# Side-chain changes in a nanobody designed against DNA topoisomerase I

The target was DNA topoisomerase I from *Candidatus* Bathyarchaeota, possibly a single domain of it.

Target sequence: MSEKGSKSNPSGKCEICSRESINKYCELHEKAYKIIVRKYDDWRNALGITWKEYLNEVARNPYTGSWAREVAEHLMKSEG

Starting nanobody, numbered sequentially along the chain: QVQLVESGGGLVQAGGSLRLSCAASGFTLGTYYVAWFRRAPGKEREFVAAINWILGSTFYTDSVKGRFTISRDHAKNTVSLQMNSLRPEDTAVYYCAAIDLTIGRDPYKVYWGQGTRVTVSA

This is the structural model for those sequences.
């Protein structure tokens, strides 16, 4: 339970890792999540790629940082 | 200096084939997508095909699926576009592009070649 009683994150933990979090994701995964969402515009404009294809490309690329990779993998499981 | 050089364009009859090549020099293509775009007279440049340099994943615009094949050659630092079953509507200047879409870099960078002309006669 978050300290503010948020119902959006009843466990009080990041969905991706065990760190405490008021929000769905801890600070590091939230930062990576925001970058992934913003960067998709660039990928869509450049390649016409779908969201699912994009997440798969991000997750499989060896140069993707660990935080971003973990978010991409999580999103593929939870959002299809 | 980063440079992309296209080759392989020319005149071909409808139903024919051409193979375009894009050679990169002055940089590594590690994290890049290498793509082909084309511009028909009086039209805006449109995406044709792309390949991820490391992963080898490929993407095609719908109008070329099944007819065009993009491939890479790591040893030669080149990307090729095999264009089969060509149609008059494929007539355009074809441009090679190297696109750095690395997560965490903004804005993304694109390096363009000079273009190679493809003319498909009826």

All structures and effects on binding described here came from computation, not from measurement.

## 1. Y108R

The change Y108R, in CDR3, scored about level with its parent, the starting design, and was not kept. The binder's Tyr108 had rested against Asp42 of the target. Arginine could in principle pair with that carboxylate, but it found no lasting partner, and the salt bridge from binder Asp106 to target Lys39 also disappeared. These contacts therefore seemed dispensable in this design.

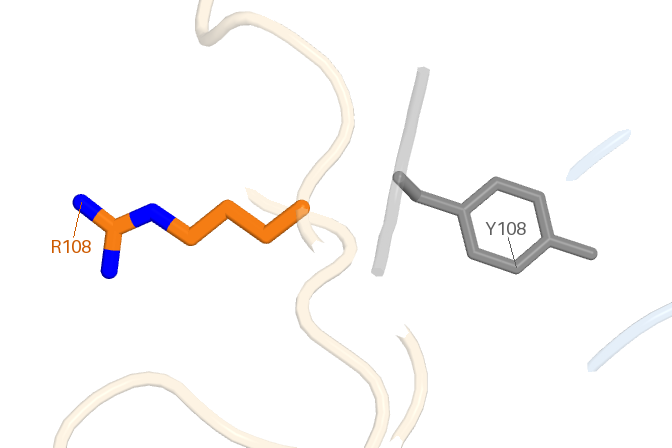
Y108R, with the old binder laid onto the new pose, the old side chain gray and the new one orange; target residues, blue in close-ups, are too distant to appear here. These views use one predicted model apiece and draw its polar contacts as dashes; only those that persist from model to model count as bonds in the text.

## 2. N52L

In CDR2, N52L was predicted to diminish binding and was discarded. The nanobody's Asn52 had only grazed target Glu57, yet with leucine in its place the complex could not be modelled reliably. A bulky hydrocarbon may be unwelcome beside a carboxylate, although no dependable structure was available to support that reading.

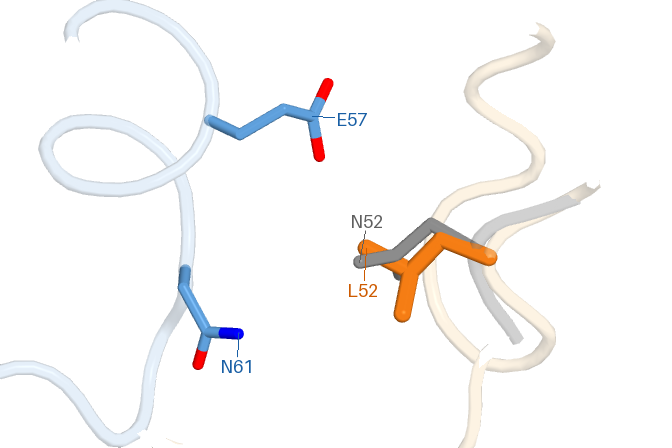
N52L, shown with Glu57 and Asn61 of the target.

## 3. L29N

The CDR1 change L29N scored far above the starting design and gave the new parent. Leu29 had made no persistent contact, whereas Asn29 lay against the target's Tyr63 and formed a hydrogen bond with it. A small amide can both donate and accept such bonds, which probably suited this loop of the target.

Nearby, binder Thr31 left Tyr63 to meet target Trp43 and hydrogen-bond to target Asn61. Binder Asn52 gained a hydrogen bond to target Glu57, while binder Ile103 lost touch with target Tyr54. Some of the benefit may have come from this wider resettling.

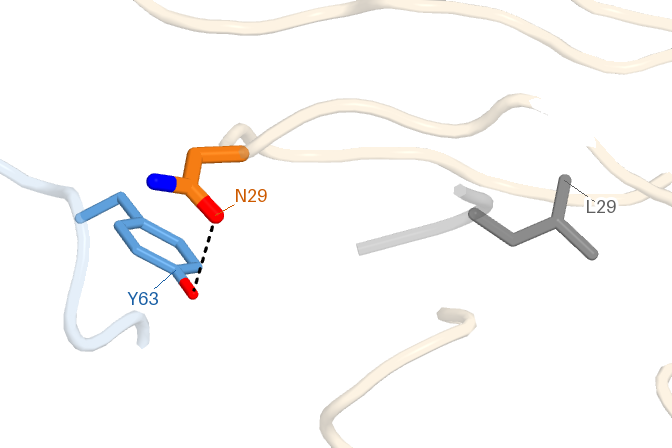
L29N beside target Tyr63, with the old binder superimposed on the new pose.

## 4. Y108F

With Y108F, the nanobody was predicted to bind worse than the parent, so tyrosine stayed. Tyr108 had covered Asp42 and Ala46 on a target helix; phenylalanine reached only Asp42, although binder Ile54 picked up contact with target Tyr63. The missing hydroxyl might have mattered beside an acidic residue. However, arginine had given up the Asp42 contact at no evident cost in trial 1, so the contacts did not fully explain the decline.

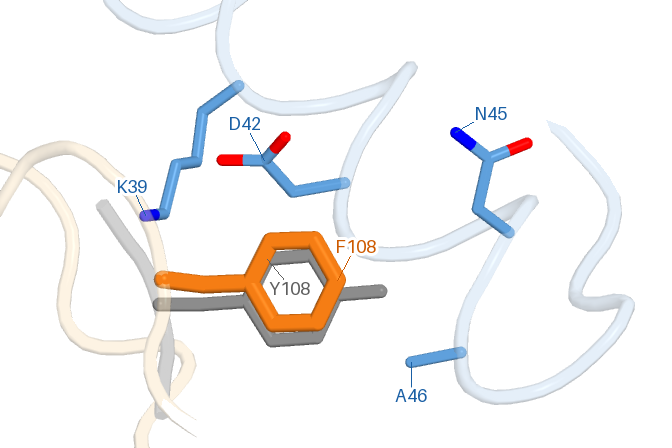
Y108F near target residues Lys39, Asp42, Asn45 and Ala46.

## 5. L101F

L101F, in CDR3, was far inferior to the parent by the score and was rejected. Leu101 had nestled among the target's Asp42, Trp43, Ala46 and Leu47, with its backbone hydrogen-bonded to Trp43. The phenylalanine variant could not be placed on the target with confidence. Since both side chains are hydrophobic, the likely difficulty was fitting a larger, rigid ring into this site.

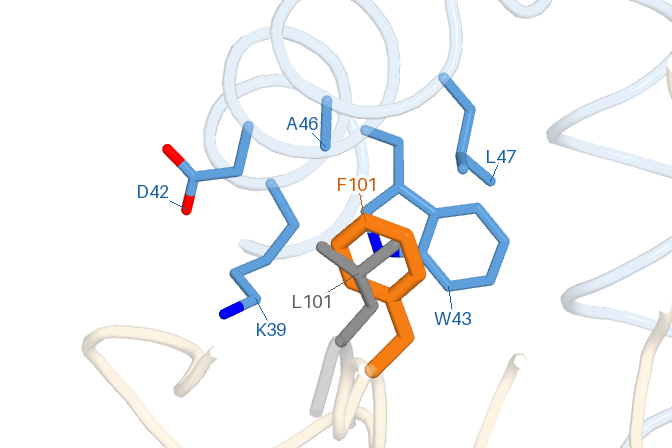
L101F among target residues Lys39, Asp42, Trp43, Ala46 and Leu47.

## 6. L55I, I103L and G104D

Together, L55I in CDR2 and I103L and G104D in CDR3 were predicted to boost binding, and all three were carried forward. Ile55 leaned on target Arg60 as leucine had. Leu103 retained the contacts with target Lys39 and Val58 and added Tyr54, while position 104 had no regular partner before or after. Elsewhere, binder Ile54 gained contact with target Tyr63, and binder Asn52 lost its hydrogen bond to target Glu57. Leucine's different branching may have fitted the nonpolar patch around Val58 better, but the trial could not assign credit to any one change.

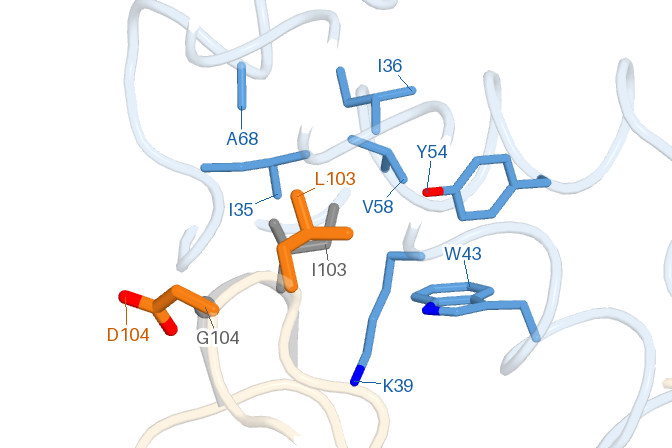
I103L and G104D, with target residues including Lys39, Trp43, Tyr54 and Val58.

## 7. I54L

I54L left predicted binding essentially unchanged, and the parent was retained. Either isomer at this CDR2 position lay against Pro62 and Tyr63 of the target loop, whose rings appeared to accept an aliphatic partner regardless of its branching. An added contact between the binder's framework Phe47 and target Leu47 brought no clear advantage.

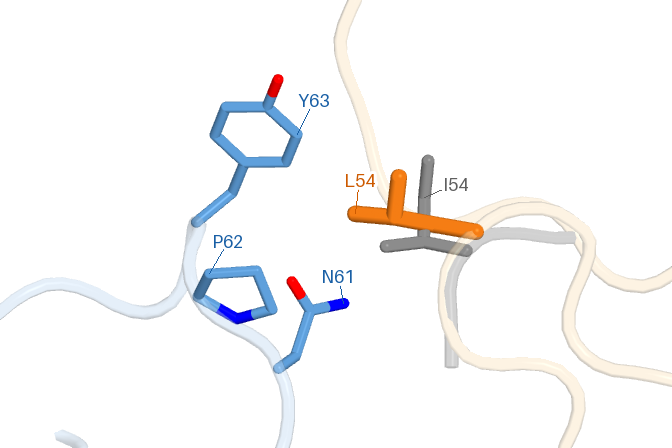
I54L against the target loop residues Asn61, Pro62 and Tyr63.

## 8. Y33N

The variant carrying Y33N in CDR1 scored far below the parent and was dropped. Tyr33 had done double duty, pressing against target Trp43 and Leu47 while hydrogen-bonding to Glu57. Asparagine kept only the Leu47 contact, presumably because it was too short to span the site. Binder Leu103 also parted from target Tyr54. New contacts from the binder's Asn52 and Ile55 to target Glu57, and from its Ser57 to target Arg60, did not compensate.

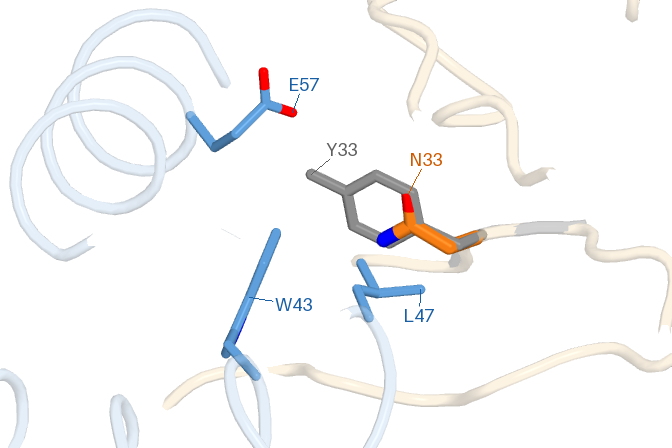
Y33N with the target's Trp43, Leu47 and Glu57.

## 9. T31I

Also in CDR1, T31I was superior by the score and became part of the parent. Thr31 had touched target Trp43 and hydrogen-bonded to Asn61; isoleucine gave up that bond but fitted against both residues. Binder Asn29 recovered its hydrogen bond to target Tyr63, absent in the parent's model, and binder Leu103 shifted from target Tyr54 to Trp43. Isoleucine keeps threonine's branched shape while adding nonpolar surface, and better burial of the tryptophan plausibly outweighed the lost polar contact.

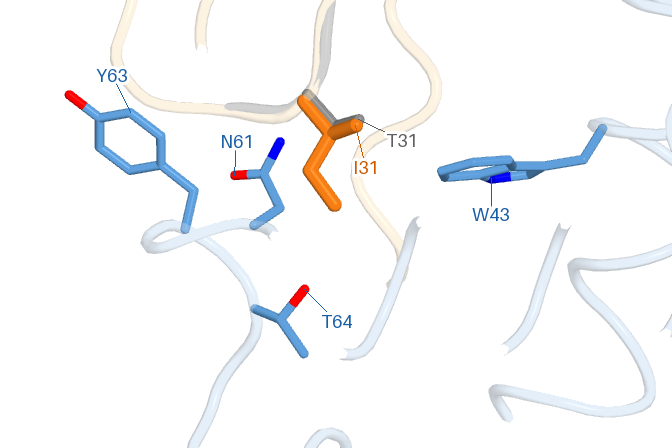
T31I amid target residues Trp43, Asn61, Tyr63 and Thr64.

## 10. L101N

L101N was predicted to diminish binding sharply and was not adopted. In the parent, Leu101 still occupied the surface formed by target Asp42, Trp43, Ala46 and Leu47, but asparagine yielded no trustworthy arrangement of the complex. Asparagine roughly resembles leucine in shape and is polar. Taken with L101F, this suggested that the site required both hydrophobicity and a suitable size.

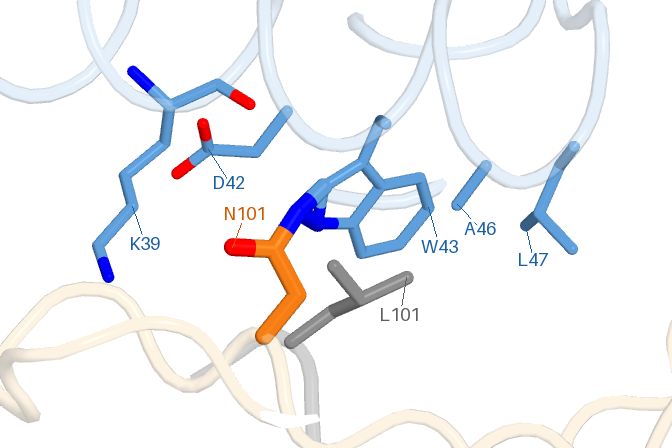
L101N, surrounded by Lys39, Asp42, Trp43, Ala46 and Leu47 of the target.

## 11. I54M

The CDR2 change I54M scored on a par with the parent, which therefore stood. Methionine covered target Pro62 and Tyr63 just as isoleucine had. With leucine also tolerated, position 54 seemed to supply general hydrophobic cover with little demand for a precise shape.

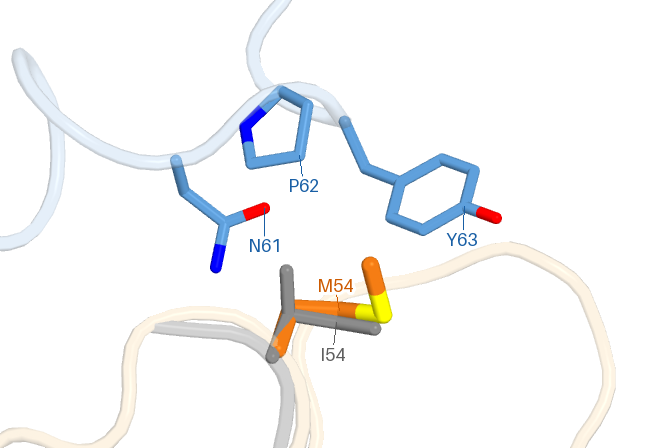
I54M next to target Asn61, Pro62 and Tyr63.

## 12. N29V, G30L and I99V

A design combining N29V and G30L in CDR1 with I99V in CDR3 was predicted to bind far worse and was set aside. Val29 still touched target Tyr63 but lost the hydrogen bond. Leu30 made no stable contact where glycine had brushed Tyr63, and the shorter Val99 scarcely reached target Ala46. Binder Leu103 lost target Trp43 and binder Asp106 its salt bridge to target Lys39, although framework Phe47 met target Leu47. The missing hydrogen bond, the loss of glycine's backbone freedom and looser packing could each have contributed.

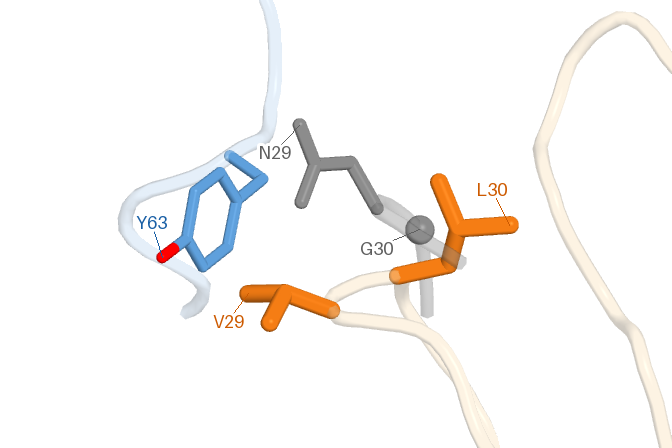
N29V and G30L, shown with target Tyr63.

## 13. N52P

N52P made no appreciable difference to the score and was not retained. Asn52 had been at the margin of target Glu57 and Asn61, and proline engaged neither. Around it, binder Ser57 gained hydrogen bonds to target Glu57, through the backbone, and to Arg60. Binder Ile31 reached target Tyr63, while binder Ile55 left Arg60. The amide at position 52 thus appeared unnecessary, and the earlier penalty for leucine may have reflected its bulk, albeit in a different parent.

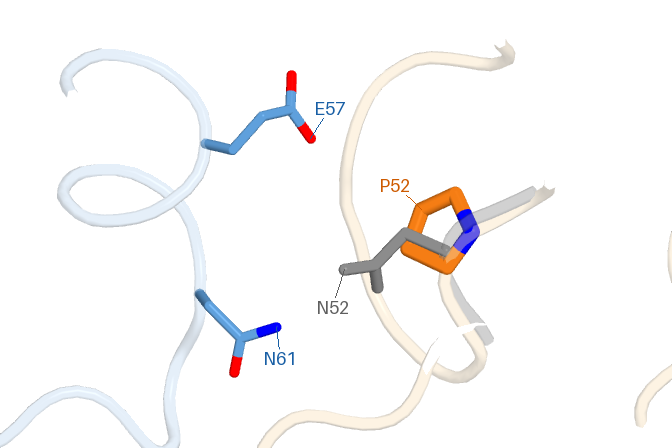
N52P near Glu57 and Asn61 of the target.

## 14. N29S, Y33F and L103I

The combination of N29S, Y33F and L103I scored below the parent, and none was kept. In CDR1, Ser29 stayed against target Tyr63 and Phe33 against target Trp43 and Leu47, but the respective hydrogen bonds to Tyr63 and Glu57 were gone. In CDR3, Ile103 exchanged target Lys39 for Tyr54 while keeping Trp43 and Val58. Binder Asn52 acquired a hydrogen bond to Glu57. Because packing largely survived, the lost CDR1 bonds offered a reasonable explanation, though the changes were not tested apart.

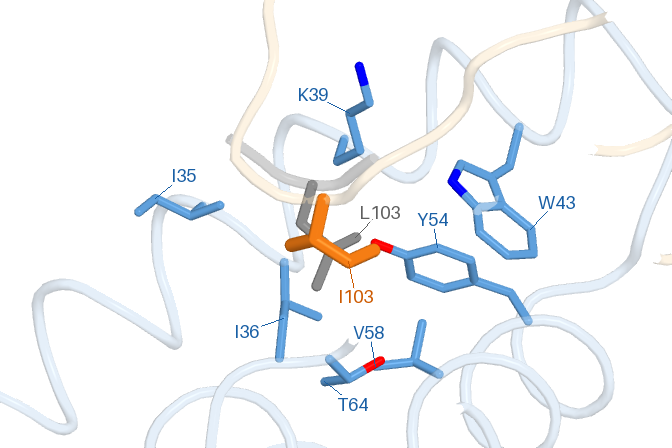
L103I, with target residues including Lys39, Trp43, Tyr54 and Val58.

## 15. I99L

With I99L in CDR3, the nanobody was predicted to bind about as well as before, and isoleucine remained. Ile99 had sat against target Ala46, whereas leucine only skimmed Ala46 and Leu47. Binder Leu103 meanwhile gained target Tyr54. Either these shifts offset each other or close contact with Ala46 contributed little.

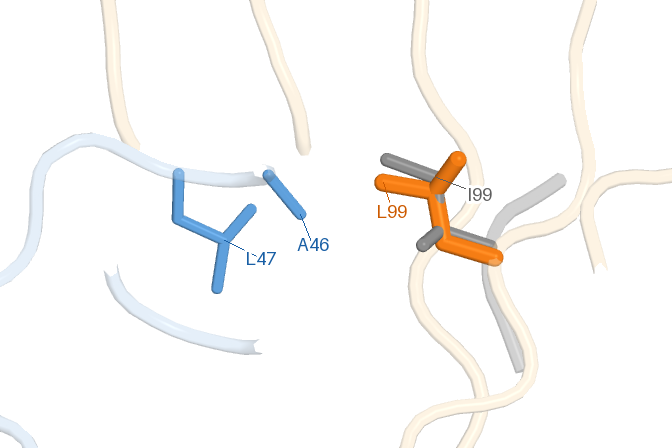
I99L beside the target's Ala46 and Leu47.

## 16. Y33M, I55E and R105E

Y33M, I55E and R105E, one in each CDR, were together greatly inferior by the score and were abandoned. In the parent, Tyr33 had bridged target Trp43, Leu47 and Glu57, Ile55 had rested on target Arg60, and the Arg105 backbone had hydrogen-bonded to target Lys39. The variant's placement was too uncertain for new contacts to be read. Methionine lacks tyrosine's ring and hydroxyl, and the added negative charge may have been repelled by target Asp42 or Glu57, but the causes could not be separated.

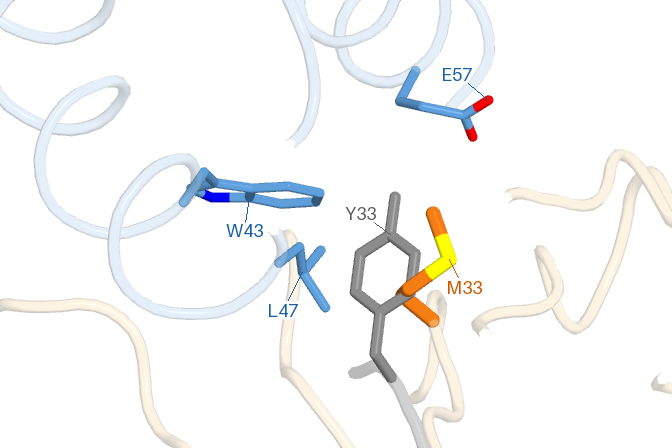
Y33M, shown with target residues Trp43, Leu47 and Glu57.

## 17. N29L

Restoring the original CDR1 residue through N29L was predicted to diminish binding greatly, so the parent was kept. The hydrogen bond and packing between binder Asn29 and target Tyr63 both vanished, and leucine found no replacement. This single change mirrored trial 3, indicating that asparagine remained important after the intervening changes.

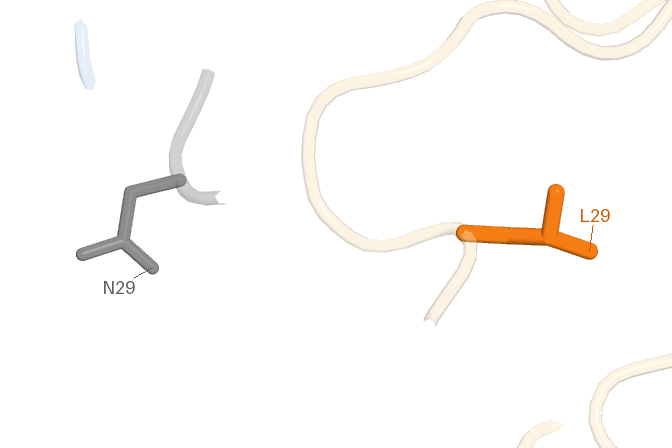
N29L, with the old binder overlaid on the new pose and no target residue near enough to be drawn.

## The resulting design and the target's preferences

The best design was the one produced in trial 9. It carried L29N, T31I, L55I, I103L and G104D, scored far above the starting nanobody, and had a confidently modelled interface.

Final sequence: QVQLVESGGGLVQAGGSLRLSCAASGFTNGIYYVAWFRRAPGKEREFVAAINWIIGSTFYTDSVKGRFTISRDHAKNTVSLQMNSLRPEDTAVYYCAAIDLTLDRDPYKVYWGQGTRVTVSA

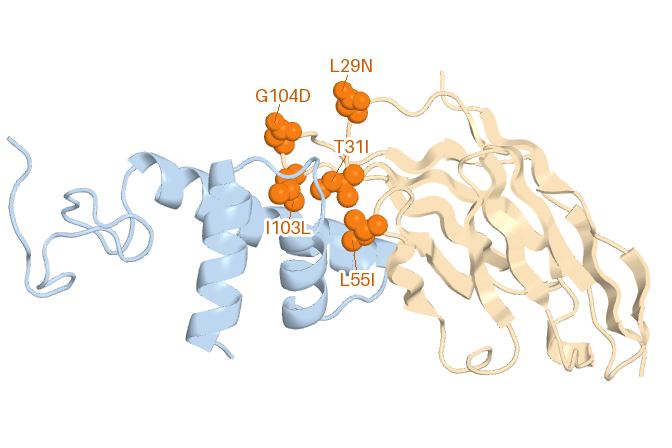
The whole final complex, with the target pale blue, the binder pale orange and the side chains that differ from the start as orange spheres.

The predictions favored a binder that surrounded target Trp43 with nonpolar side chains and placed hydrogen bonds around that core. Three binder positions stood out. Position 101 called for leucine against the helix bearing Trp43, Ala46 and Leu47. Position 33 called for tyrosine, which joined the same packing while reaching target Glu57. Position 29 called for asparagine, hydrogen-bonded to target Tyr63. Isoleucine was also preferred to threonine at position 31, beside Trp43. The binder's Leu103 extended the core toward target Lys39 and Val58, although it was favored only jointly with Ile55 and Asp104.

Other binder positions were more permissive: 54 accepted isoleucine, leucine or methionine, 99 accepted leucine, and 52 accepted proline. The binder's Ser57 and Phe59 both contacted target Glu57, but neither was varied.

The predictions argued most strongly against phenylalanine or asparagine at binder position 101, a short side chain at 33 and leucine at 29. They also disfavored leucine at 52, phenylalanine at 108, and the combinations that removed the CDR1 hydrogen bonds to target Tyr63 or Glu57.